# Sequence changes in an antibody Fv against an HMA domain-containing protein

The target is an HMA domain-containing protein from an Alphaproteobacteria bacterium: MSVGTAASALDKTLVTAATQENKTLSFAIENMTCALCPITVRKAMEQVSGVEEVKVDFEAKTATVIFDPKRATPEAIAAASTNAGYPAQVIGKN

Starting Fv, numbered sequentially along each chain: VH: QVQLLESGAELARPGASVKLSCKASGYTFTDYGIQWVRQRPGQGLEWIGAIDPYTGSARYSQKFKGKATLTADTSSSTASMQLSSLASEDSAVYYCARFLFPFDYWGQGTSVTVSS VL: DIQMTQSPSSLSASLGGKVTITCKANQDISNYLAWYQHKPGKGPRLLIYYASNLQSGISSRFSGSGSGRDYSFSISNLEPEDAATYYCLQWSHSPETFGGGTKLEIK

In silico complex, binder last:
Amino acid sequence: MSVGTAASALDKTLVTAATQENKTLSFAIENMTCALCPITVRKAMEQVSGVEEVKVDFEAKTATVIFDPKRATPEAIAAASTNAGYPAQVIGKN
Amino acid sequence: QVQLLESGAELARPGASVKLSCKASGYTFTDYGIQWVRQRPGQGLEWIGAIDPYTGSARYSQKFKGKATLTADTSSSTASMQLSSLASEDSAVYYCARFLFPFDYWGQGTSVTVSS
Amino acid sequence: DIQMTQSPSSLSASLGGKVTITCKANQDISNYLAWYQHKPGKGPRLLIYYASNLQSGISSRFSGSGSGRDYSFSISNLEPEDAATYYCLQWSHSPETFGGGTKLEIK
């Protein structure tokens, strides 16, 4: 019985942890000035494949999105909000 | 089919409180906001406030802060509005409406009559 | 708060005719404007949203136009069932605000 069996199990665990690399980005949201406008933004962004979570901050006029970068792009997420009537731009991308 | 079913008519004395309900069916309750509107006799429509059932966050027009309290129960798909310290000027028909892009489905209205 | 000035407050028109109702906002509302029909004893019915989009299931006799602060709503080929009170609503800024309403009578 080889150390390879134990190393394979550990490697799978490490690889799984290392390959789960969701990204978090924030977006500035225009026209989000009504009480329930945040719901429209959240629903639109959540429908993008690869988006896992959207938190909309009405006072800051931002949406913070957790997503799988292999399945979703910041551009597609911003476009979803924009097409719902709330223009969106990524914040803080250097 | 989307439906919003409001609770029945209310008779109340001045100073009392009433709780109006709006039961939603035919859609995912937490995907849409619920807004409340009133119409006093002979008057136009007035926006009261709105609630996001997913977060429970509510916002009110300044006129109704302290008068109205909005809640949502996701397990029963029901939005509620409590009206406190009732006075004769609170006699009206109260509507709930679903929000996404604007108020696309409305309840049938709940009459509240406040009499001394 | 955004004030919506709706005109006229009432009007009377003949069957088969056309009417136009206006709403003016005191600031730009970027087409976040809807038109509703309200009959006694019923909840309001959405006719037009986002200034000019006809709601599903609503007759094409209803139309909306405008931008910025100035919006119009028209009903063509009037029918007896069009007798109602019509409201504009802005939902660009909270608090959402209604126009004062237009009572339409069909004579």

All structures, and all gains or losses in binding, are computed rather than measured.

## Heavy R59G, light W91V and S92D

Heavy R to G at position 59 accompanies light W to V at 91 and S to D at 92. R59 packs against target A35 and F58 and salt-bridges E59, W91 grazes C34, and S92's backbone hydrogen-bonds to T33. The variant underperforms the start in silico. Its pose is uncertain, but glycine cannot supply the salt bridge.

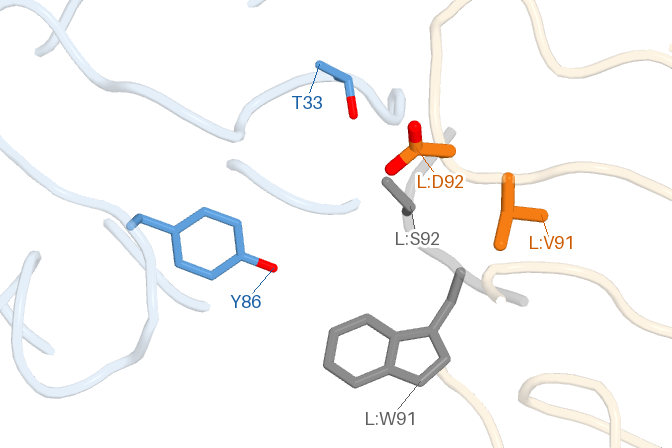
Light W91V and S92D near target T33 and Y86, with old side chains gray, new ones orange and the target blue. Here and below, any dashes link polar atoms that lie close in one sampled model; the text counts only contacts that most of the models share.

## Heavy G33I, A50V and Y54D

The heavy chain takes G to I at position 33, A to V at 50 and Y to D at 54. G33 skirts target L36 and I39, A50 meets L36, and Y54 rests on R42. This is expected to reduce affinity. No reliable pose emerges; isoleucine may crowd the target helix.

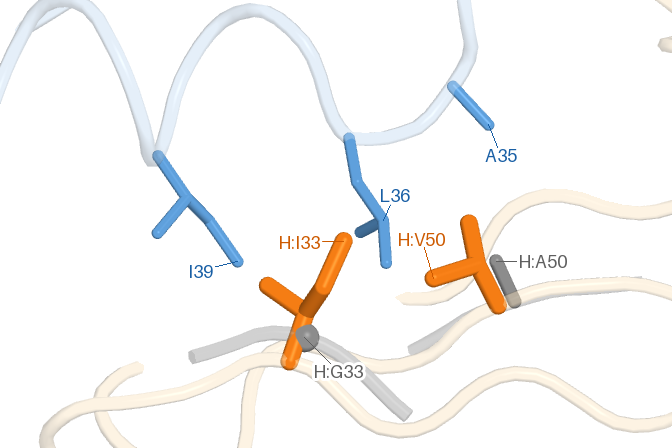
Heavy G33I and A50V overlaid on the earlier pose, near target A35, L36 and I39.

## Heavy F101H, light Y32R and H93N

Heavy F to H at position 101 joins light Y to R at 32 and H to N at 93. F101 brushes target T40, Y32 touches N31 and hydrogen-bonds to G85's backbone, and H93 meets T33. The variant greatly outperforms the start in silico and is carried forward. R32 hydrogen-bonds to target N31's backbone and packs against N31 and Y86, while light W91 gains target C34 and light E96 bonds to A35's backbone. Since H101 and N93 contribute little contact, arginine's reach is a plausible but unisolated cause.

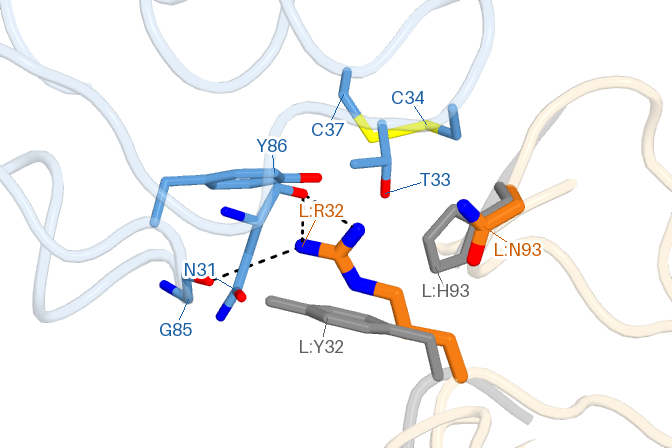
Light Y32R and H93N near target N31, T33 and Y86.

## Heavy Y54K and F99W

Heavy Y to K at position 54 comes with F to W at 99. Y54 lies against target R42, and F99 against C34 and L36. The pair is expected to enhance affinity and becomes the best design so far. W99 keeps the same partners, while K54 adds a salt bridge to target E46 that may outweigh repulsion from R42.

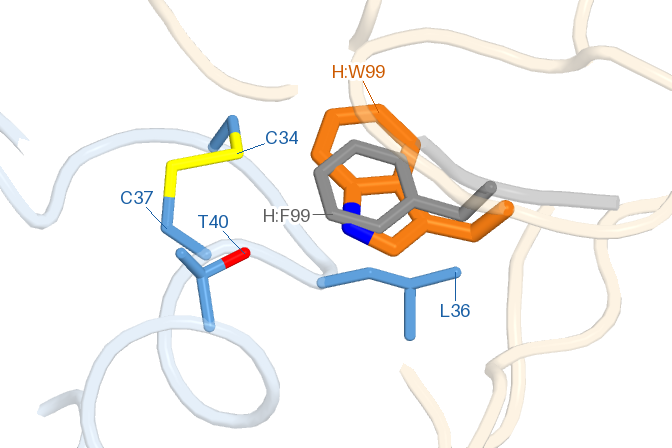
Heavy F99W near target C34 and L36.

## Heavy L100D and P102T

Heavy L to D at position 100 and P to T at 102 replace CDR-H3 residues with no stable target contact. The variant outperforms the best design so far in silico and succeeds it. Neither new residue engages the target, but heavy H101 reaches L36 and light W91 regains C34, which heavy W99 loses. The effect may be indirect, through loop shape.

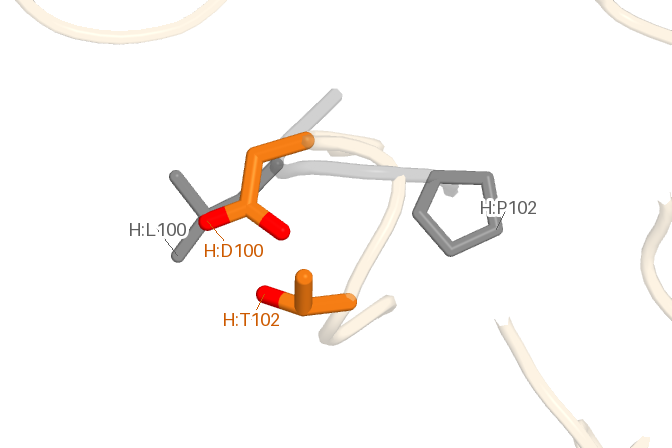
Heavy L100D and P102T, with no target residue close enough to draw.

## Heavy Y32N, light S94P

Heavy Y to N at position 32 accompanies light S to P at 94. Y32 grazes target I39 and K43; S94 packs against C34 and A35 and shares a backbone hydrogen bond with T33. The changes are expected to reduce affinity sharply. Proline lacks an amide hydrogen, and the T33 bond disappears, a loss that new heavy W99 contacts apparently cannot offset.

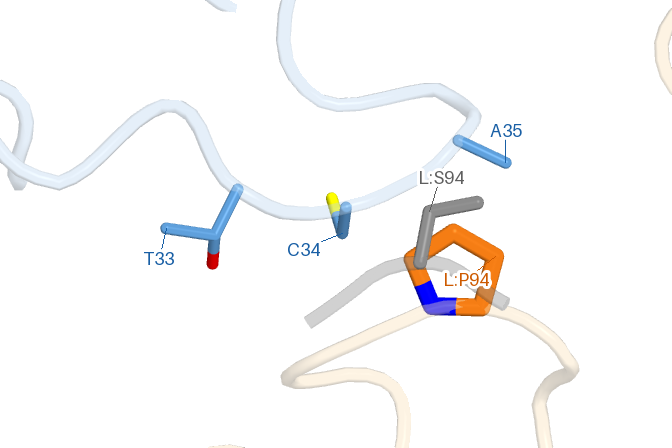
Light S94P near target T33, C34 and A35.

## Light R32L and S94L

Light R to L at position 32 and S to L at 94 replace residues that contact target N31 and Y86, and T33 through A35, respectively. The variant underperforms markedly in silico. L32 disengages, and L94 keeps the backbone bond but trades target C34 for F58. Either could be costly.

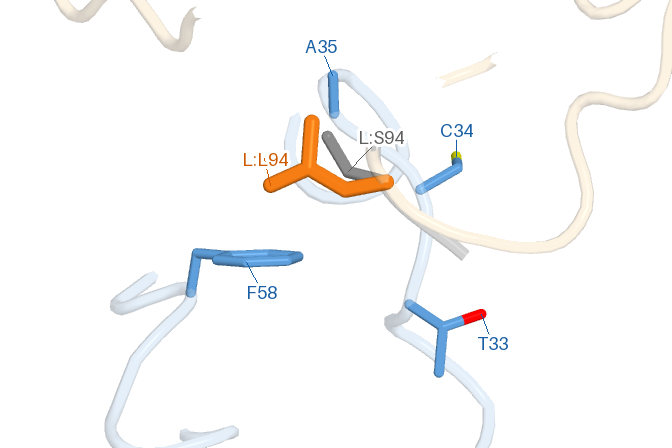
Light S94L near target T33, C34, A35 and F58.

## Light R32F and S92A

Light R to F at position 32 alters the partner of target N31 and Y86, and S to A at 92 a partner of T33. Affinity is expected to fall steeply. A92 preserves its backbone bond, whereas F32 only brushes N31, pointing to the missing arginine.

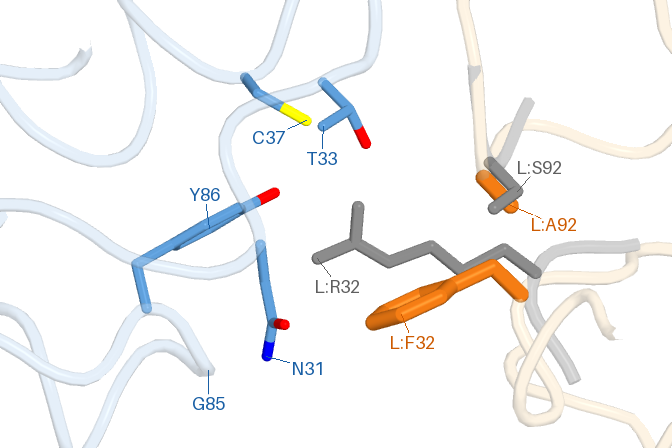
Light R32F and S92A near target N31, T33 and Y86.

## Heavy Y32S and A50Q

The heavy chain takes Y to S at position 32, on the fringe of target I39 and K43, and A to Q at 50, against L36. In silico, the variant underperforms badly. S32 loses contact, while Q50 keeps L36 and hydrogen-bonds to A35's backbone. Burying a polar amide may cost more than that bond returns.

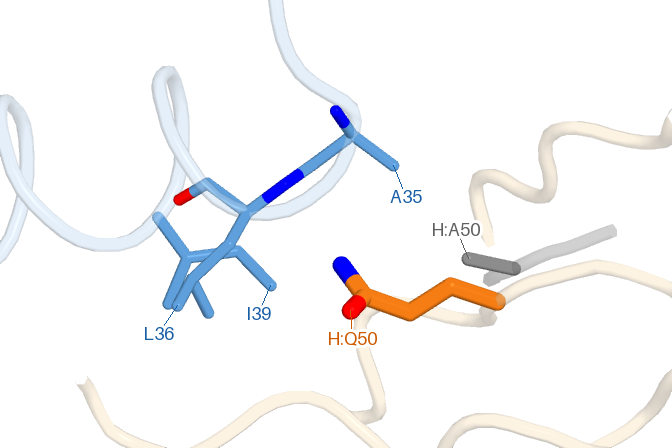
Heavy A50Q near target A35 and L36.

## Heavy W99F, light R32N

Heavy W to F at position 99, now only grazing target L36, accompanies light R to N at 32, which contacts N31 and Y86. This is expected to reduce affinity. F99 behaves like tryptophan, but N32 appears too short to reach the target, and light W91 loses C34.

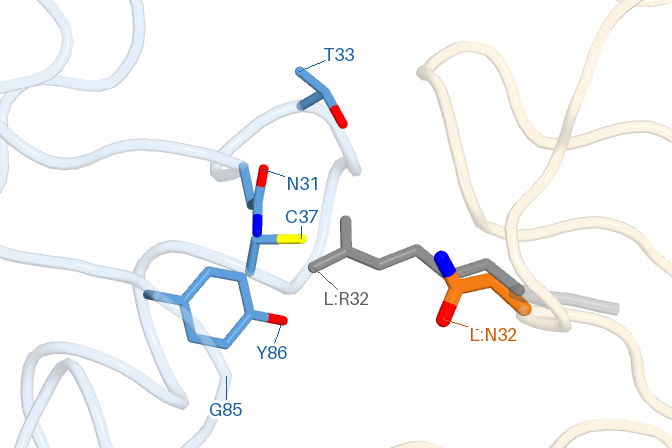
Light R32N near target N31 and Y86.

## Heavy T30I, A50L and W99P

The heavy changes are T to I at position 30, A to L at 50 and W to P at 99. T30 brushes target R42; the others border L36. Predicted affinity is essentially unchanged, and the variant is not adopted. L50 packs against A35 and L36, and P99 against L36, suggesting that this patch accepts varied nonpolar shapes.

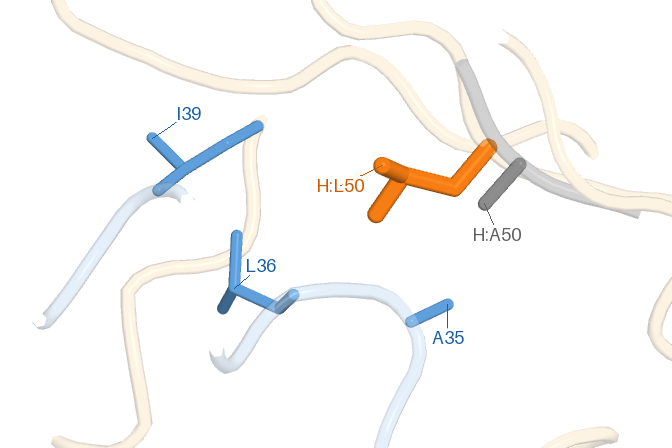
Heavy A50L near target A35 and L36.

## Heavy D31E and G33K

Heavy D to E at position 31 joins G to K at 33. D31 packs against target K43 and hydrogen-bonds to it through its backbone; G33 lies near L36 and I39. The variant strongly underperforms in silico. Its pose is unreliable, but a long, charged lysine probably suits those hydrophobic neighbors poorly.

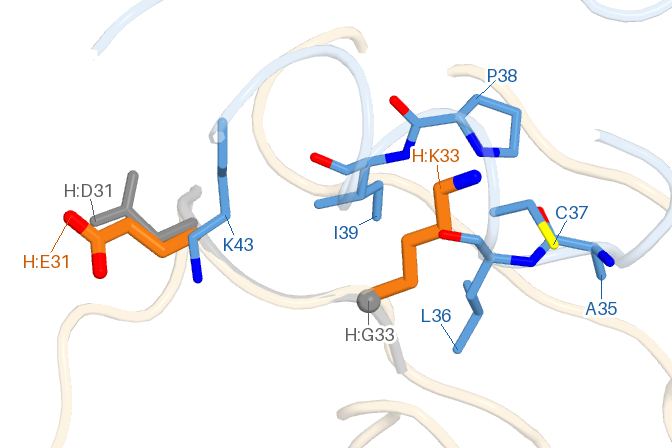
Heavy D31E and G33K overlaid on the earlier pose, near target L36, I39 and K43.

## Heavy G33P, light N93V

Heavy G to P at position 33 and light N to V at 93 replace residues that skim target L36 and I39, and T33, respectively. The pair is expected to reduce affinity substantially. P33 packs against L36 and I39, but heavy D31 loses packing with K43, and light R32 with N31. Proline may displace the target.

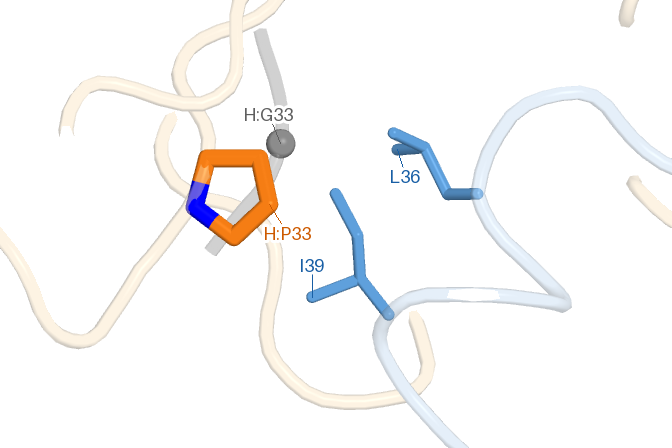
Heavy G33P near target L36 and I39.

## Heavy I34N and D52K

Heavy I to N at position 34, marginal to target L36, comes with D to K at 52, which touches I39 and salt-bridges R42. The variant underperforms severely in silico. No dependable pose results; lysine probably repels R42, and asparagine may unsettle the antibody's core.

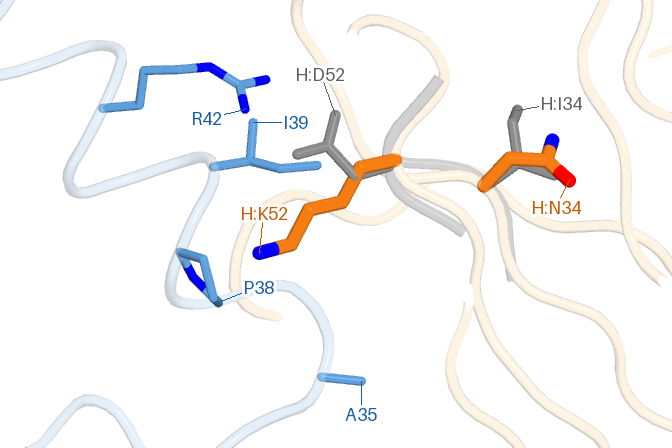
Heavy I34N and D52K overlaid on the earlier pose, near target I39 and R42.

## Heavy T55Q and R59K

Heavy T to Q at position 55, bordering target R42, accompanies R to K at 59, the partner of A35, F58 and E59. The variant performs comparably in silico and is not retained. K59 preserves the packing and salt bridge, suggesting either cation serves. Q55 hydrogen-bonds to target R42 and V56's backbone without evident net benefit.

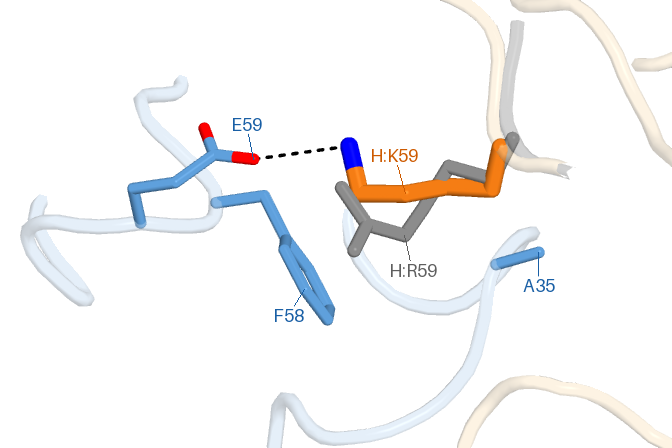
Heavy R59K near target A35, F58 and E59.

## Heavy D52G and K54R, light S94T

Heavy D to G at position 52 and K to R at 54 join light S to T at 94. D52 salt-bridges target R42, K54 salt-bridges E46, and S94 contacts T33 through A35. A large drop in affinity is expected. R54 and T94 retain their predecessors' contacts, implicating loss of the aspartate, which leaves R54 facing R42 without that countercharge.

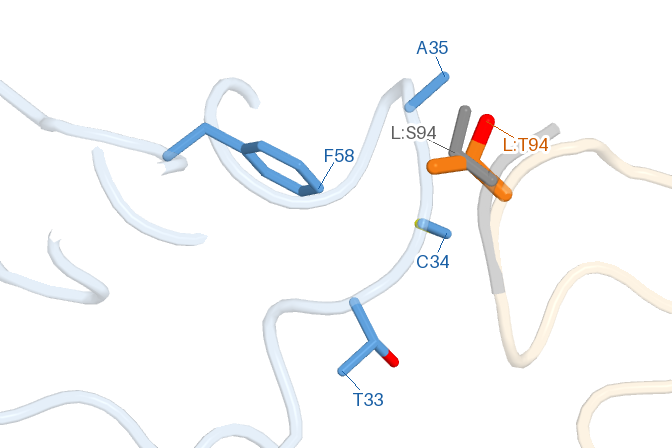
Light S94T near target T33, C34, A35 and F58.

## Heavy R59Y, light R32G and S92L

Heavy R to Y at position 59 joins light R to G at 32 and S to L at 92. These residues engage target E59, N31 and T33, respectively. The variant underperforms by a wide margin in silico. L92 keeps its backbone bond, but Y59 forfeits the salt bridge and G32 disengages, losses that probably outweigh heavy H101's new hydrogen bond to target Y86.

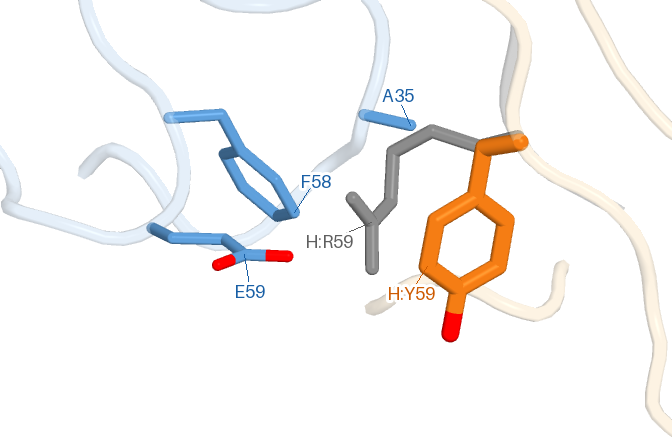
Heavy R59Y near target A35, F58 and E59.

## Heavy Y32F, light R32Y

Heavy Y to F at position 32, beside target I39 and K43, accompanies light R to Y at 32, against N31 and Y86. This is expected to reduce affinity greatly. Heavy F32 keeps the same faint contacts, while light Y32 makes no stable ones, again implicating the lost arginine.

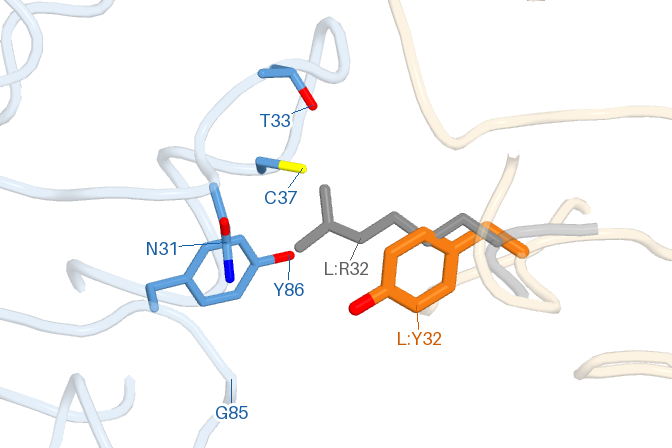
Light R32Y near target N31 and Y86.

## Final design and target preferences

The best design overall carries heavy K54, W99, D100, H101 and T102 with light R32 and N93. It greatly outperforms the start in silico, with a confidently predicted interface.

Final sequence: VH: QVQLLESGAELARPGASVKLSCKASGYTFTDYGIQWVRQRPGQGLEWIGAIDPKTGSARYSQKFKGKATLTADTSSSTASMQLSSLASEDSAVYYCARWDHTFDYWGQGTSVTVSS VL: DIQMTQSPSSLSASLGGKVTITCKANQDISNRLAWYQHKPGKGPRLLIYYASNLQSGISSRFSGSGSGRDYSFSISNLEPEDAATYYCLQWSNSPETFGGGTKLEIK

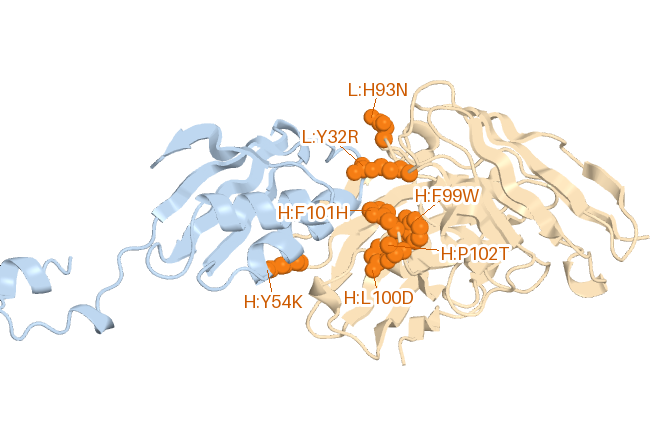
The final complex, with the target pale blue, the binder pale orange and changed side chains as orange spheres.

The predictions favor arginine at light 32, reaching target N31 and Y86, and complementary charges on CDR-H2: aspartate at heavy 52 for target R42, lysine at 54 for E46, and arginine or lysine at 59 for E59. Light S92, S94 and E96 hydrogen-bond to the target's T33–A35 loop, and heavy D31 meets K43. Around target A35 and L36, heavy W47 and H101 provide packing, and alanine or leucine appears suitable at heavy 50.

They disfavor losing the salt bridges, placing glutamine at heavy 50, or replacing heavy G33, light R32 or light S94. Variants altering heavy Y32 also fare poorly, despite its slight contacts. Because changes always come in groups, each single-position preference remains an inference.